# Mutating a nanobody against archaeal PylS

The starting design is a nanobody modelled against PylS, an archaeal pyrrolysyl-tRNA synthetase. All structures and outcomes here are computed, so each verdict reflects a predicted interface rather than an experiment.

Target sequence: MSDLVSSNEKEIAGMLRSPSRHQLAALEEDLAAALIARGFIEVKTPAFVSVASLEKMTITPEHPLYKQVFMIDDKRCLRPMHAMNLYYVMRKLRDHTDGPVKIFEIGSCFRKESHSGSHLEEFTMLNLVELGPEGDATEALKDHIGAVMKVTGLEYTLVREESDVYVETLDVEIDGGEVASGAVGPHVLDNAHDIHEPWSGIGFGLERLLMIMNEKSTVKKTGRSLSYLNGAKIN

Starting design: EVQLVESGGGLVQPGGSLTLSCAASGFDLSGLLRAWYRQAPGKKRELVAYIFPGGSPVYMKSVKGRFTISRDNAKNSVYLQMNSLRAEDTAVYYCAAIDVWKEKIYWGQGTLVTVSS

This is the structural model for those sequences.
Amino acid sequence: MSDLVSSNEKEIAGMLRSPSRHQLAALEEDLAAALIARGFIEVKTPAFVSVASLEKMTITPEHPLYKQVFMIDDKRCLRPMHAMNLYYVMRKLRDHTDGPVKIFEIGSCFRKESHSGSHLEEFTMLNLVELGPEGDATEALKDHIGAVMKVTGLEYTLVREESDVYVETLDVEIDGGEVASGAVGPHVLDNAHDIHEPWSGIGFGLERLLMIMNEKSTVKKTGRSLSYLNGAKIN
Amino acid sequence: EVQLVESGGGLVQPGGSLTLSCAASGFDLSGLLRAWYRQAPGKKRELVAYIFPGGSPVYMKSVKGRFTISRDNAKNSVYLQMNSLRAEDTAVYYCAAIDVWKEKIYWGQGTLVTVSS
């Protein structure tokens, strides 16, 4: 008990003495730099999205994610993911180039937690997408995952699964726990939206990555908080 | 076990109309996307139209304005009204139910539509 309190107070004193970027912001900065160096364009899209855009992503009342969506009113909600916005931007940028379209966004996403647990309702997601990669789309995605995970310094396992709706899914696991979820397209519905090329996309939860990097037991210590600052309890 | 059965195919003259039906059994599909695909001889199966559980339809450009997809959740069924038919609409038409969350597609056996003079 006293050793934990002393260590916690030393961490707070150190931060007050020598200010630096919040650990989450620092991770975000390092990830953005790595992706920009690989030719990805950073985008910033609205957190307020239309309920209609959920339907376009096939998130309907029957979908498990629908119950987790924060509705603002009957037409607007807080984004539970970046995908709807990123696919829109990706399609628009395709009109301006014949080469690969590579974009990413880092920003807050919002999902309700029905039973108070270790999950944050406001969390930070890195989502990247590539339309029309040179060569094999799955191999391109593996290379991008490698670059992201190199920033974290974490060892990981890739899990591939067959899919009736995508070419395949590709997830990132650490010690049997999922830290990122990805897919390789085309999707079976893509032709209806004028997407005719291979693509890949993946989303990482940054608080979970940071939790593992810092050997913490909960994302509550690594995310936005009124109780923790860089893992140190302030109240 | 989900089973989808298409009906209503047949021979029709250019400019004519035809209604395809797809009845499902096994369990309630009201929460899934329902879709029509078609496969012309020597070609790959292609999407024609799909419809959300709430009834909002999406159409491929080649059929928009001529085809209407609808669903009747009480009958566990989906329909395709095909008007102003053309020779290029000749194909085997398949209905599908798509569970996007579980990434699973259930297919029917198909019904042949021939548009010919």

Numbering runs sequentially along each chain, not by an antibody scheme. Binder L33, F52, P53, V100 and W101 cover the target stretch from E55 to P64. Binder E103, K104 and I105 follow the target's S163 to Y166 loop, while binder Y50 and several framework residues meet the target region from V188 to D194.

Each design is made from the reference, the best design so far, and compared with it. Only mutations that improve on the reference are carried forward.

## G31->S + S56->E

Problem: G31 in CDR1 grazes target E62, and S56 in CDR2 has no lasting contact. What do serine and glutamate do here?

Solution: The prediction is essentially unchanged. S31 rests against target E62, while E56 finds no partner. One small contact probably adds too little to matter.

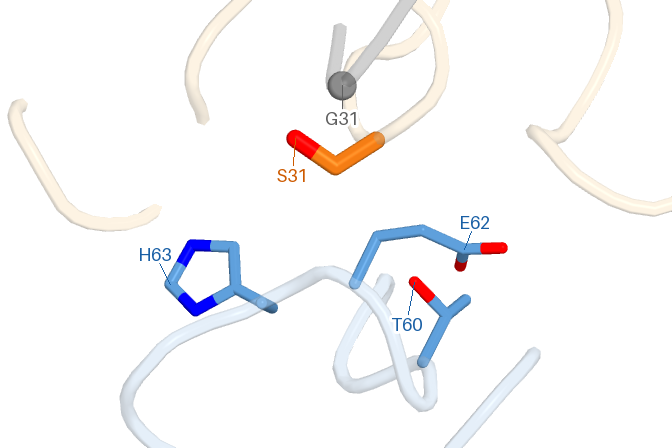
G31->S near target T60, E62 and H63, with the old side chain gray, the new one orange and target residues blue. Dashes in these pictures mark polar contacts in a single prediction; a bond that most other predictions lack is treated as absent in the text.

## L33->Q + V100->H

Problem: L33 in CDR1 and V100 in CDR3 both lean on target T58. How do more polar side chains fare?

Solution: A large loss is predicted. The binder cannot be placed reliably, so contacts offer no explanation. Burying polar groups without partners may be costly.

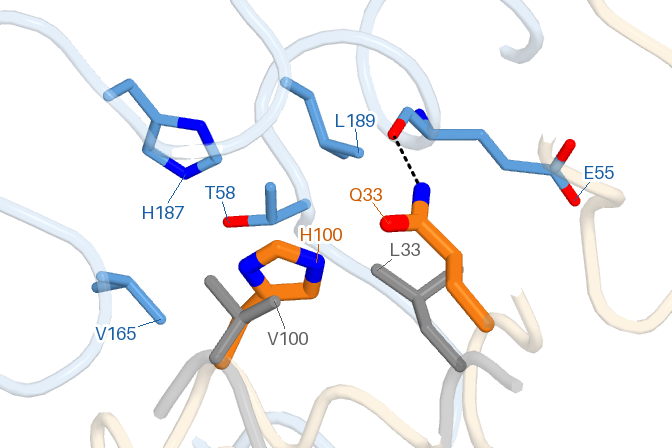
L33->Q + V100->H with target E55, T58, H187 and L189.

## K104->E + I105->D

Problem: In CDR3, K104 forms a salt bridge with target D164. I105 hydrogen-bonds to it through the backbone and touches target V165 and V188. What happens with two acids?

Solution: The result is a large predicted loss. No dependable pose emerges, plausibly because both acids repel target D164.

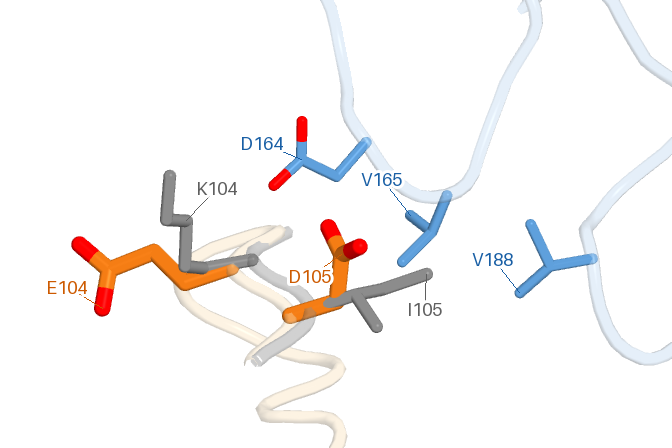
K104->E + I105->D overlaid on the reference pose, with target D164, V165 and V188.

## G31->N + I105->A

Problem: G31 skims target E62, and I105 lies against target D164, V165 and V188. What follows from enlarging one and trimming the other?

Solution: Predicted binding holds level. N31 hydrogen-bonds to target T60, and A105 keeps only target D164, backbone bond included. The isoleucine's bulk may be dispensable, or the new bond may compensate.

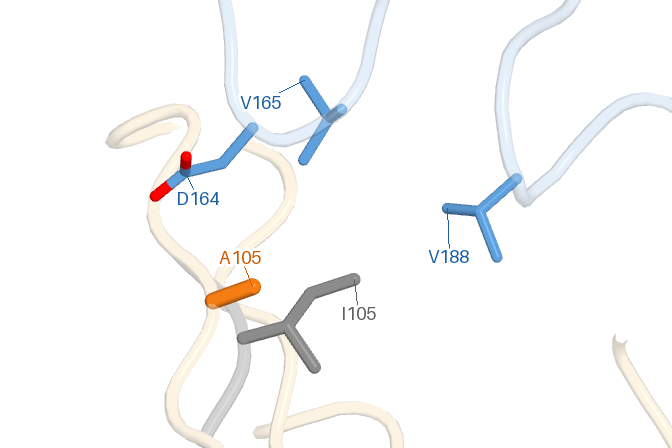
I105->A with target D164, V165 and V188.

## V100->Y + W101->I

Problem: V100 touches target T58, and W101 meets target H63 and P64. Does it matter which CDR3 position holds the aromatic ring?

Solution: This design shows a predicted loss. Y100 adds contact with target H63 and a hydrogen bond to target T60, while I101 keeps the tryptophan's partners. These contacts do not explain the decline.

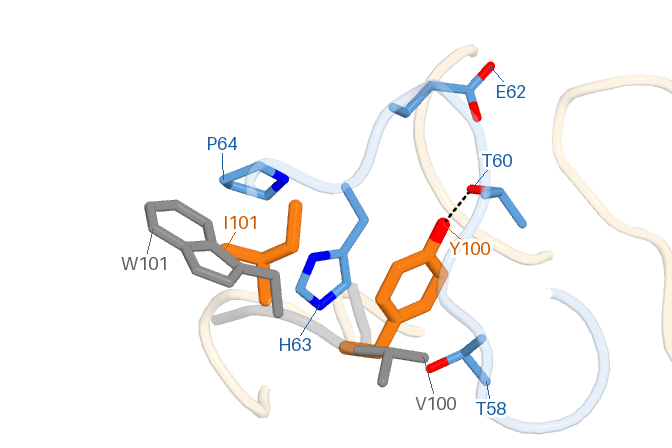
V100->Y + W101->I with target T58, T60, H63 and P64.

## E103->Y + I105->K

Problem: E103 in CDR3 hydrogen-bonds to target S163 and D164 and lies along V165 and Y166. I105 touches target D164, V165 and V188. How do tyrosine and lysine compare?

Solution: They bring a large predicted loss. The binder's placement becomes uncertain, perhaps because the ring crowds the loop or lysine puts charge beside the target's valines.

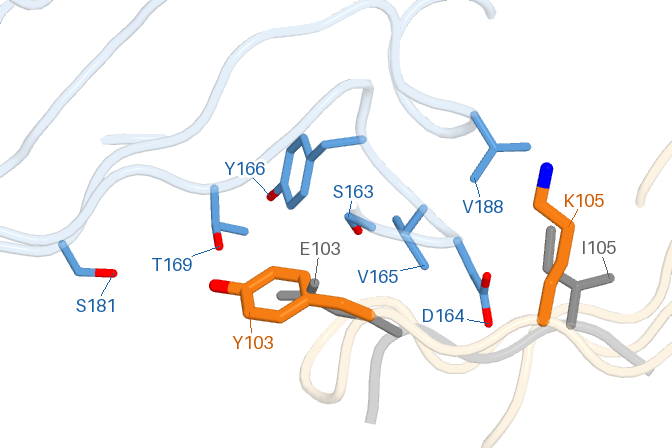
E103->Y + I105->K with target S163, D164, V165, Y166 and V188.

## G31->I + I105->M

Problem: G31 hardly reaches target E62, while I105 contacts target D164, V165 and V188. What do two hydrophobic replacements do?

Solution: A predicted gain makes this the reference. I31 settles against target E62 and H63, and M105 retains only target D164. Binder Y50 also shifts its hydrogen bonding to the target backbone. Added packing at 31 is a likely contributor, though neither mutation is tested alone.

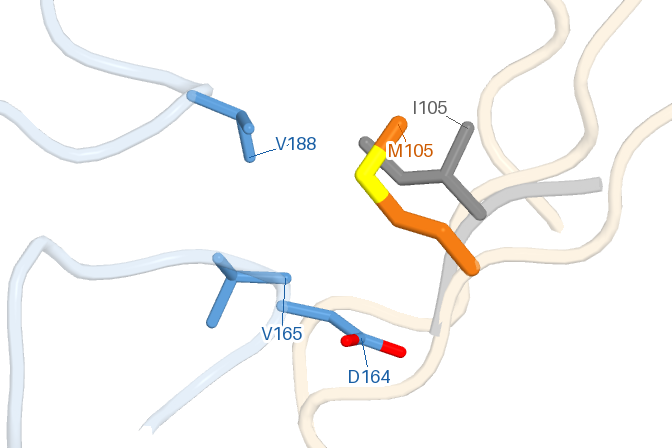
I105->M with target D164, V165 and V188.

## L33->D + I98->V

Problem: L33 rests on target T58, and I98 in CDR3 on target V188. What comes of an acid and a shorter branch?

Solution: The predicted loss is large. The binder shifts, with D33 only brushing target T58 and V98 only brushing target V165. Both mutations remove nonpolar surface, and the charge is probably hard to bury.

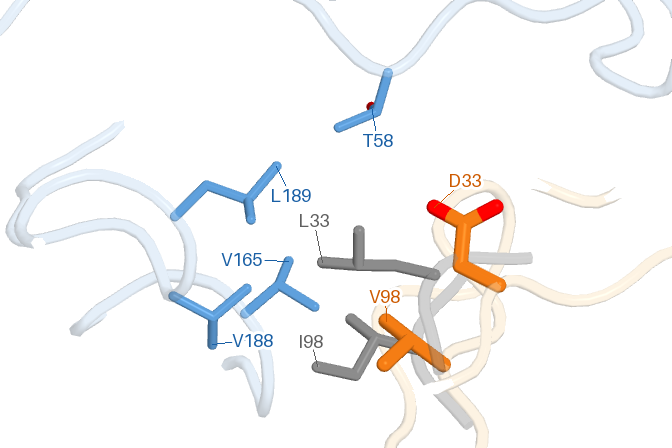
L33->D + I98->V with target T58, V165, V188 and L189.

## W101->T + K104->R

Problem: In this reference, W101 nestles among target M57, I59, H63, L65 and M81, hydrogen-bonding to T58 and the M57 backbone. K104 grazes target D164 and V165. How do threonine and arginine fare?

Solution: Neither gain nor loss is predicted, and the reference stays. T101 touches target P64, and R104 remains peripheral. The pose shifts, and new contacts with target V188 and L189 may offset the missing ring.

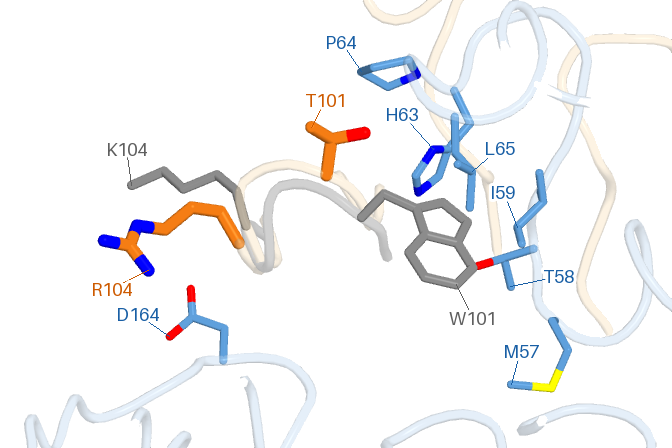
W101->T + K104->R with target M57, T58, H63, P64 and D164.

## I31->N + S56->E

Problem: I31 lies against target E62 and H63, while binder S56 has no regular partner. What do an amide and an acid change?

Solution: The pair gives a predicted loss. N31 keeps target E62 but loses H63, and binder E56 stays unengaged. Since S56->E appeared earlier in a neutral design, reduced packing at 31 is the likelier cause.

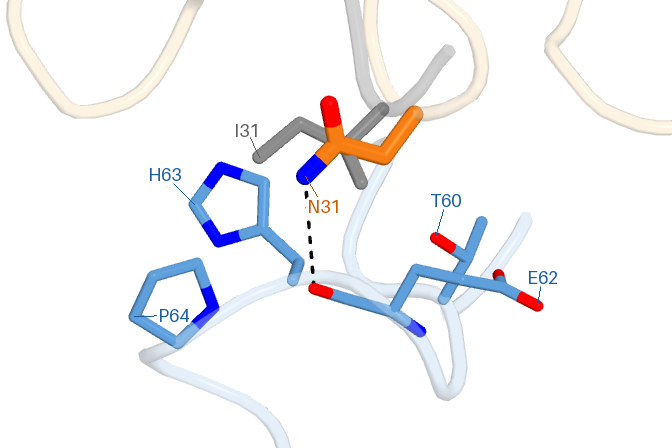
I31->N with target T60, E62, H63 and P64.

## L29->F + Y50->F

Problem: L29 in CDR1 makes no lasting target contact. Y50 in CDR2 touches target N191 and A192 and hydrogen-bonds to the backbone of V188, L189 and A192. What does phenylalanine do at both positions?

Solution: A large gain is predicted, and this becomes the reference. F50 sits against target V188 and N191, while F29 stays off the interface. Binder L33, L47 and V100 gain target L189, V188 and H187, respectively. Removing the hydroxyl may let this largely nonpolar patch fit better, though F29 could help indirectly.

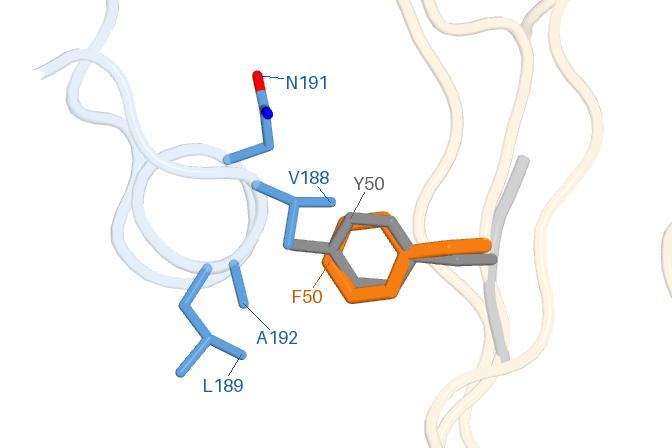
Y50->F with target V188, L189, N191 and A192.

## F50->Y + M105->I

Problem: F50 contacts target V188 and N191, and M105 holds target D164. What if both revert to their starting residues?

Solution: Reverting causes a large predicted loss. Y50 moves onto target L189, which binder L33 loses, while I105 regains target V165 and V188. With F29 still present, this supports the inference that the hydroxyl at 50 is unfavorable, without isolating it.

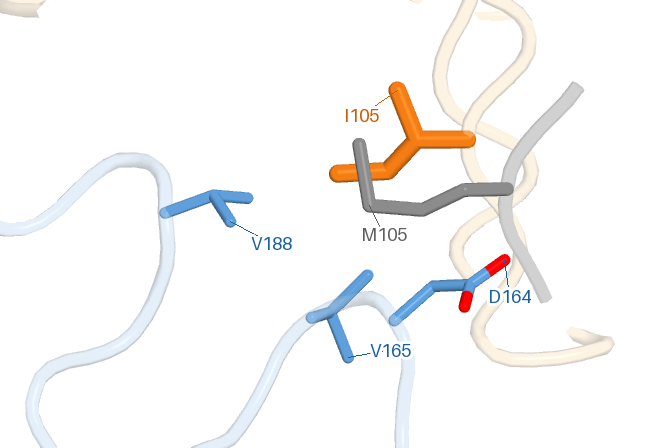
M105->I with target D164, V165 and V188.

## W101->L + E103->F

Problem: W101 occupies the pocket around target M57, and E103 lies along target V165 and Y166. How do leucine and phenylalanine compare?

Solution: The outcome is a large predicted loss. L101 retains only target I59 and M81, and F103 moves to target V167, T169 and A183. A poorly filled pocket, lost hydrogen bonds or a displaced CDR3 could be responsible.

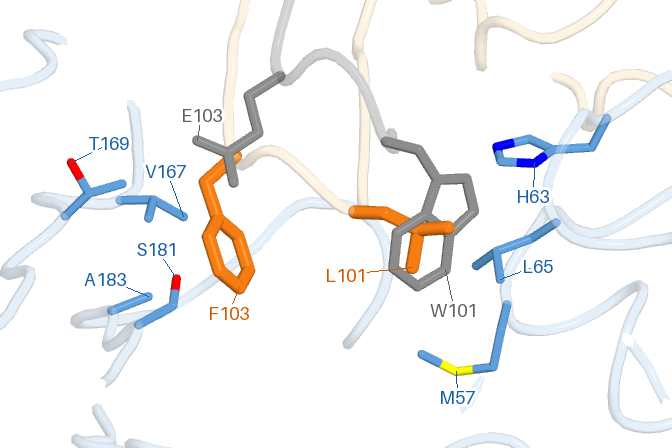
W101->L + E103->F with target M57, H63, L65, V167, T169 and A183.

## F50->Y + F52->W

Problem: In CDR2, F50 meets target V188 and N191, while F52 spans target K56, T58, L189 and A192. What do larger aromatics do?

Solution: Together they produce a large predicted loss. W52 contacts target E55, K56 and T58, leaving L189 and A192 to binder Y50. The extra bulk probably disturbs how the rings share the site.

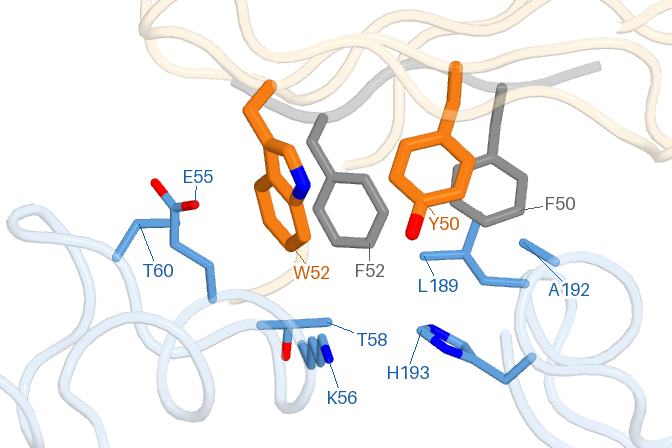
F50->Y + F52->W with target E55, K56, T58, L189 and A192.

## F52->L + V100->Q

Problem: F52 bridges the target's T58 and L189 regions, and V100 touches target H187 and L189. What follows with leucine and glutamine?

Solution: A large predicted loss follows. L52 only skims its neighbors, although Q100 hydrogen-bonds to target Y166 and H187. Those bonds apparently cannot replace the nonpolar packing.

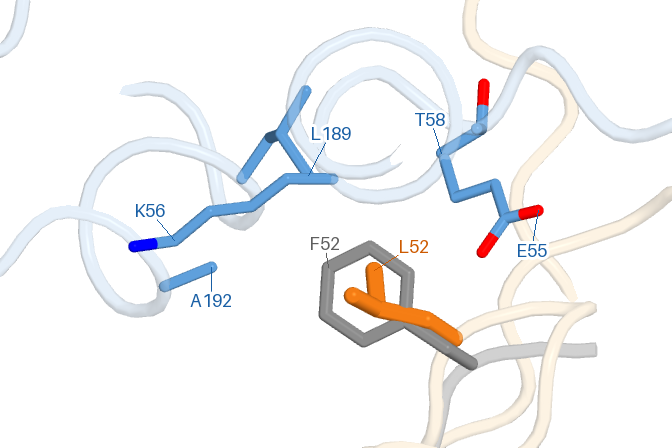
F52->L with target E55, K56, T58, L189 and A192.

## I98->F + W101->I

Problem: I98 leans on target V188, and W101 fills the pocket around target M57. What happens when the first grows and the second shrinks?

Solution: Predicted binding suffers a large loss. F98 adds target V165 and H187, but I101 reaches only target H63 and P64. The vacated pocket may matter, though the neutral design containing T101 suggests that crowding by F98 could too.

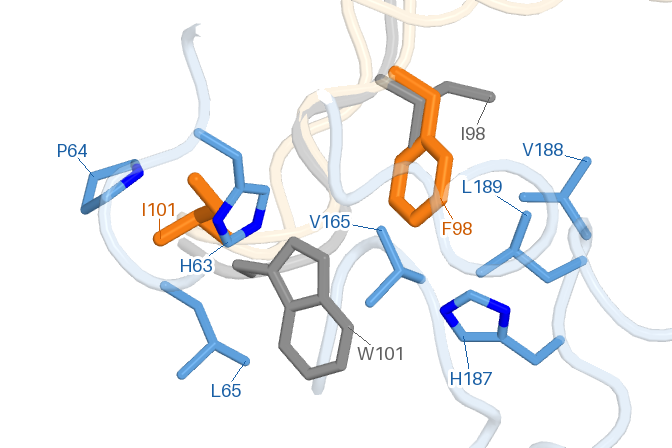
I98->F + W101->I with target H63, P64, V165, H187 and V188.

## F50->S + E103->I

Problem: F50 covers target V188 and N191, and E103 touches target V165 and Y166. How do serine and isoleucine fare?

Solution: The prediction is a large loss. S50 has no stable contact, I103 keeps the glutamate's partners, and binder M105 loses its backbone bond to target D164. Removing the ring probably leaves a gap, and CDR3 may also loosen.

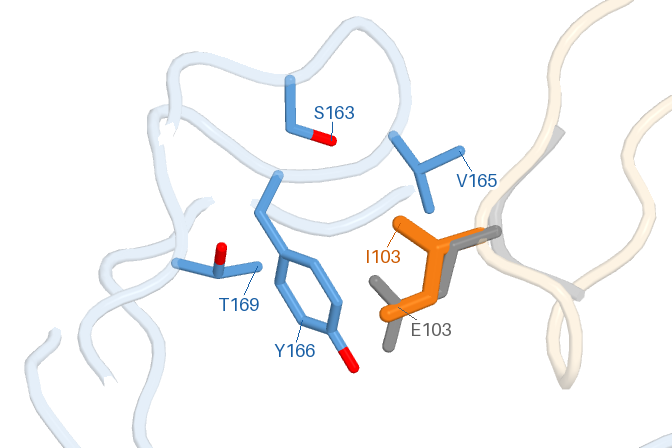
E103->I with target S163, V165, Y166 and T169.

## L29->F + G31->I + Y50->F + I105->M

The best design overall carries these four mutations, with a confidently modelled interface and a large predicted gain over the start.

Final design: EVQLVESGGGLVQPGGSLTLSCAASGFDFSILLRAWYRQAPGKKRELVAFIFPGGSPVYMKSVKGRFTISRDNAKNSVYLQMNSLRAEDTAVYYCAAIDVWKEKMYWGQGTLVTVSS

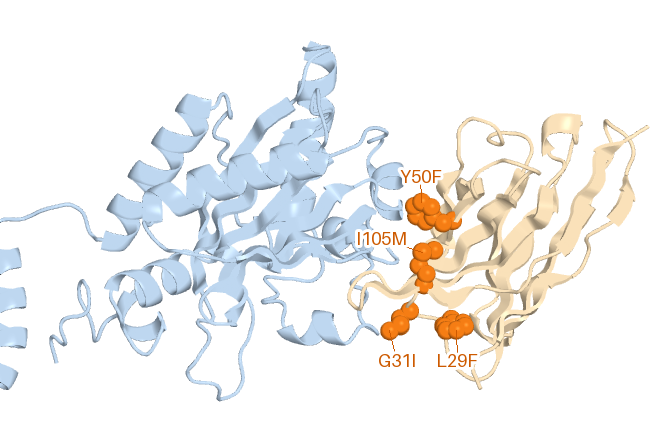
The final complex, with the target pale blue, the binder pale orange and side chains that differ from the start as orange spheres.

## What this target wants

The predictions favor close nonpolar packing on the target stretch from H187 to A192. Binder F50 and F52 are central, supported by L33, L47, I98 and V100, with F52 and L33 also reaching target T58. Because mutations came in pairs, preferences at single positions remain inferences.

Beside target E62 and H63, isoleucine appears to suit binder position 31 better than glycine or small polar residues. Binder W101 supplies packing and hydrogen bonds around target M57, although one shifted pose manages without it. At target D164, the best design keeps a backbone bond from binder position 105, where several nonpolar side chains are tolerated, and retains E103 and K104 nearby.

On the binder, the predictions argue against tyrosine or serine at 50, resizing F52 or I98, polar residues at 33 or 100, hydrophobic replacements for E103, an acid at 104 and either charge at 105. They tend to favor a snug fit over additional hydrogen bonds.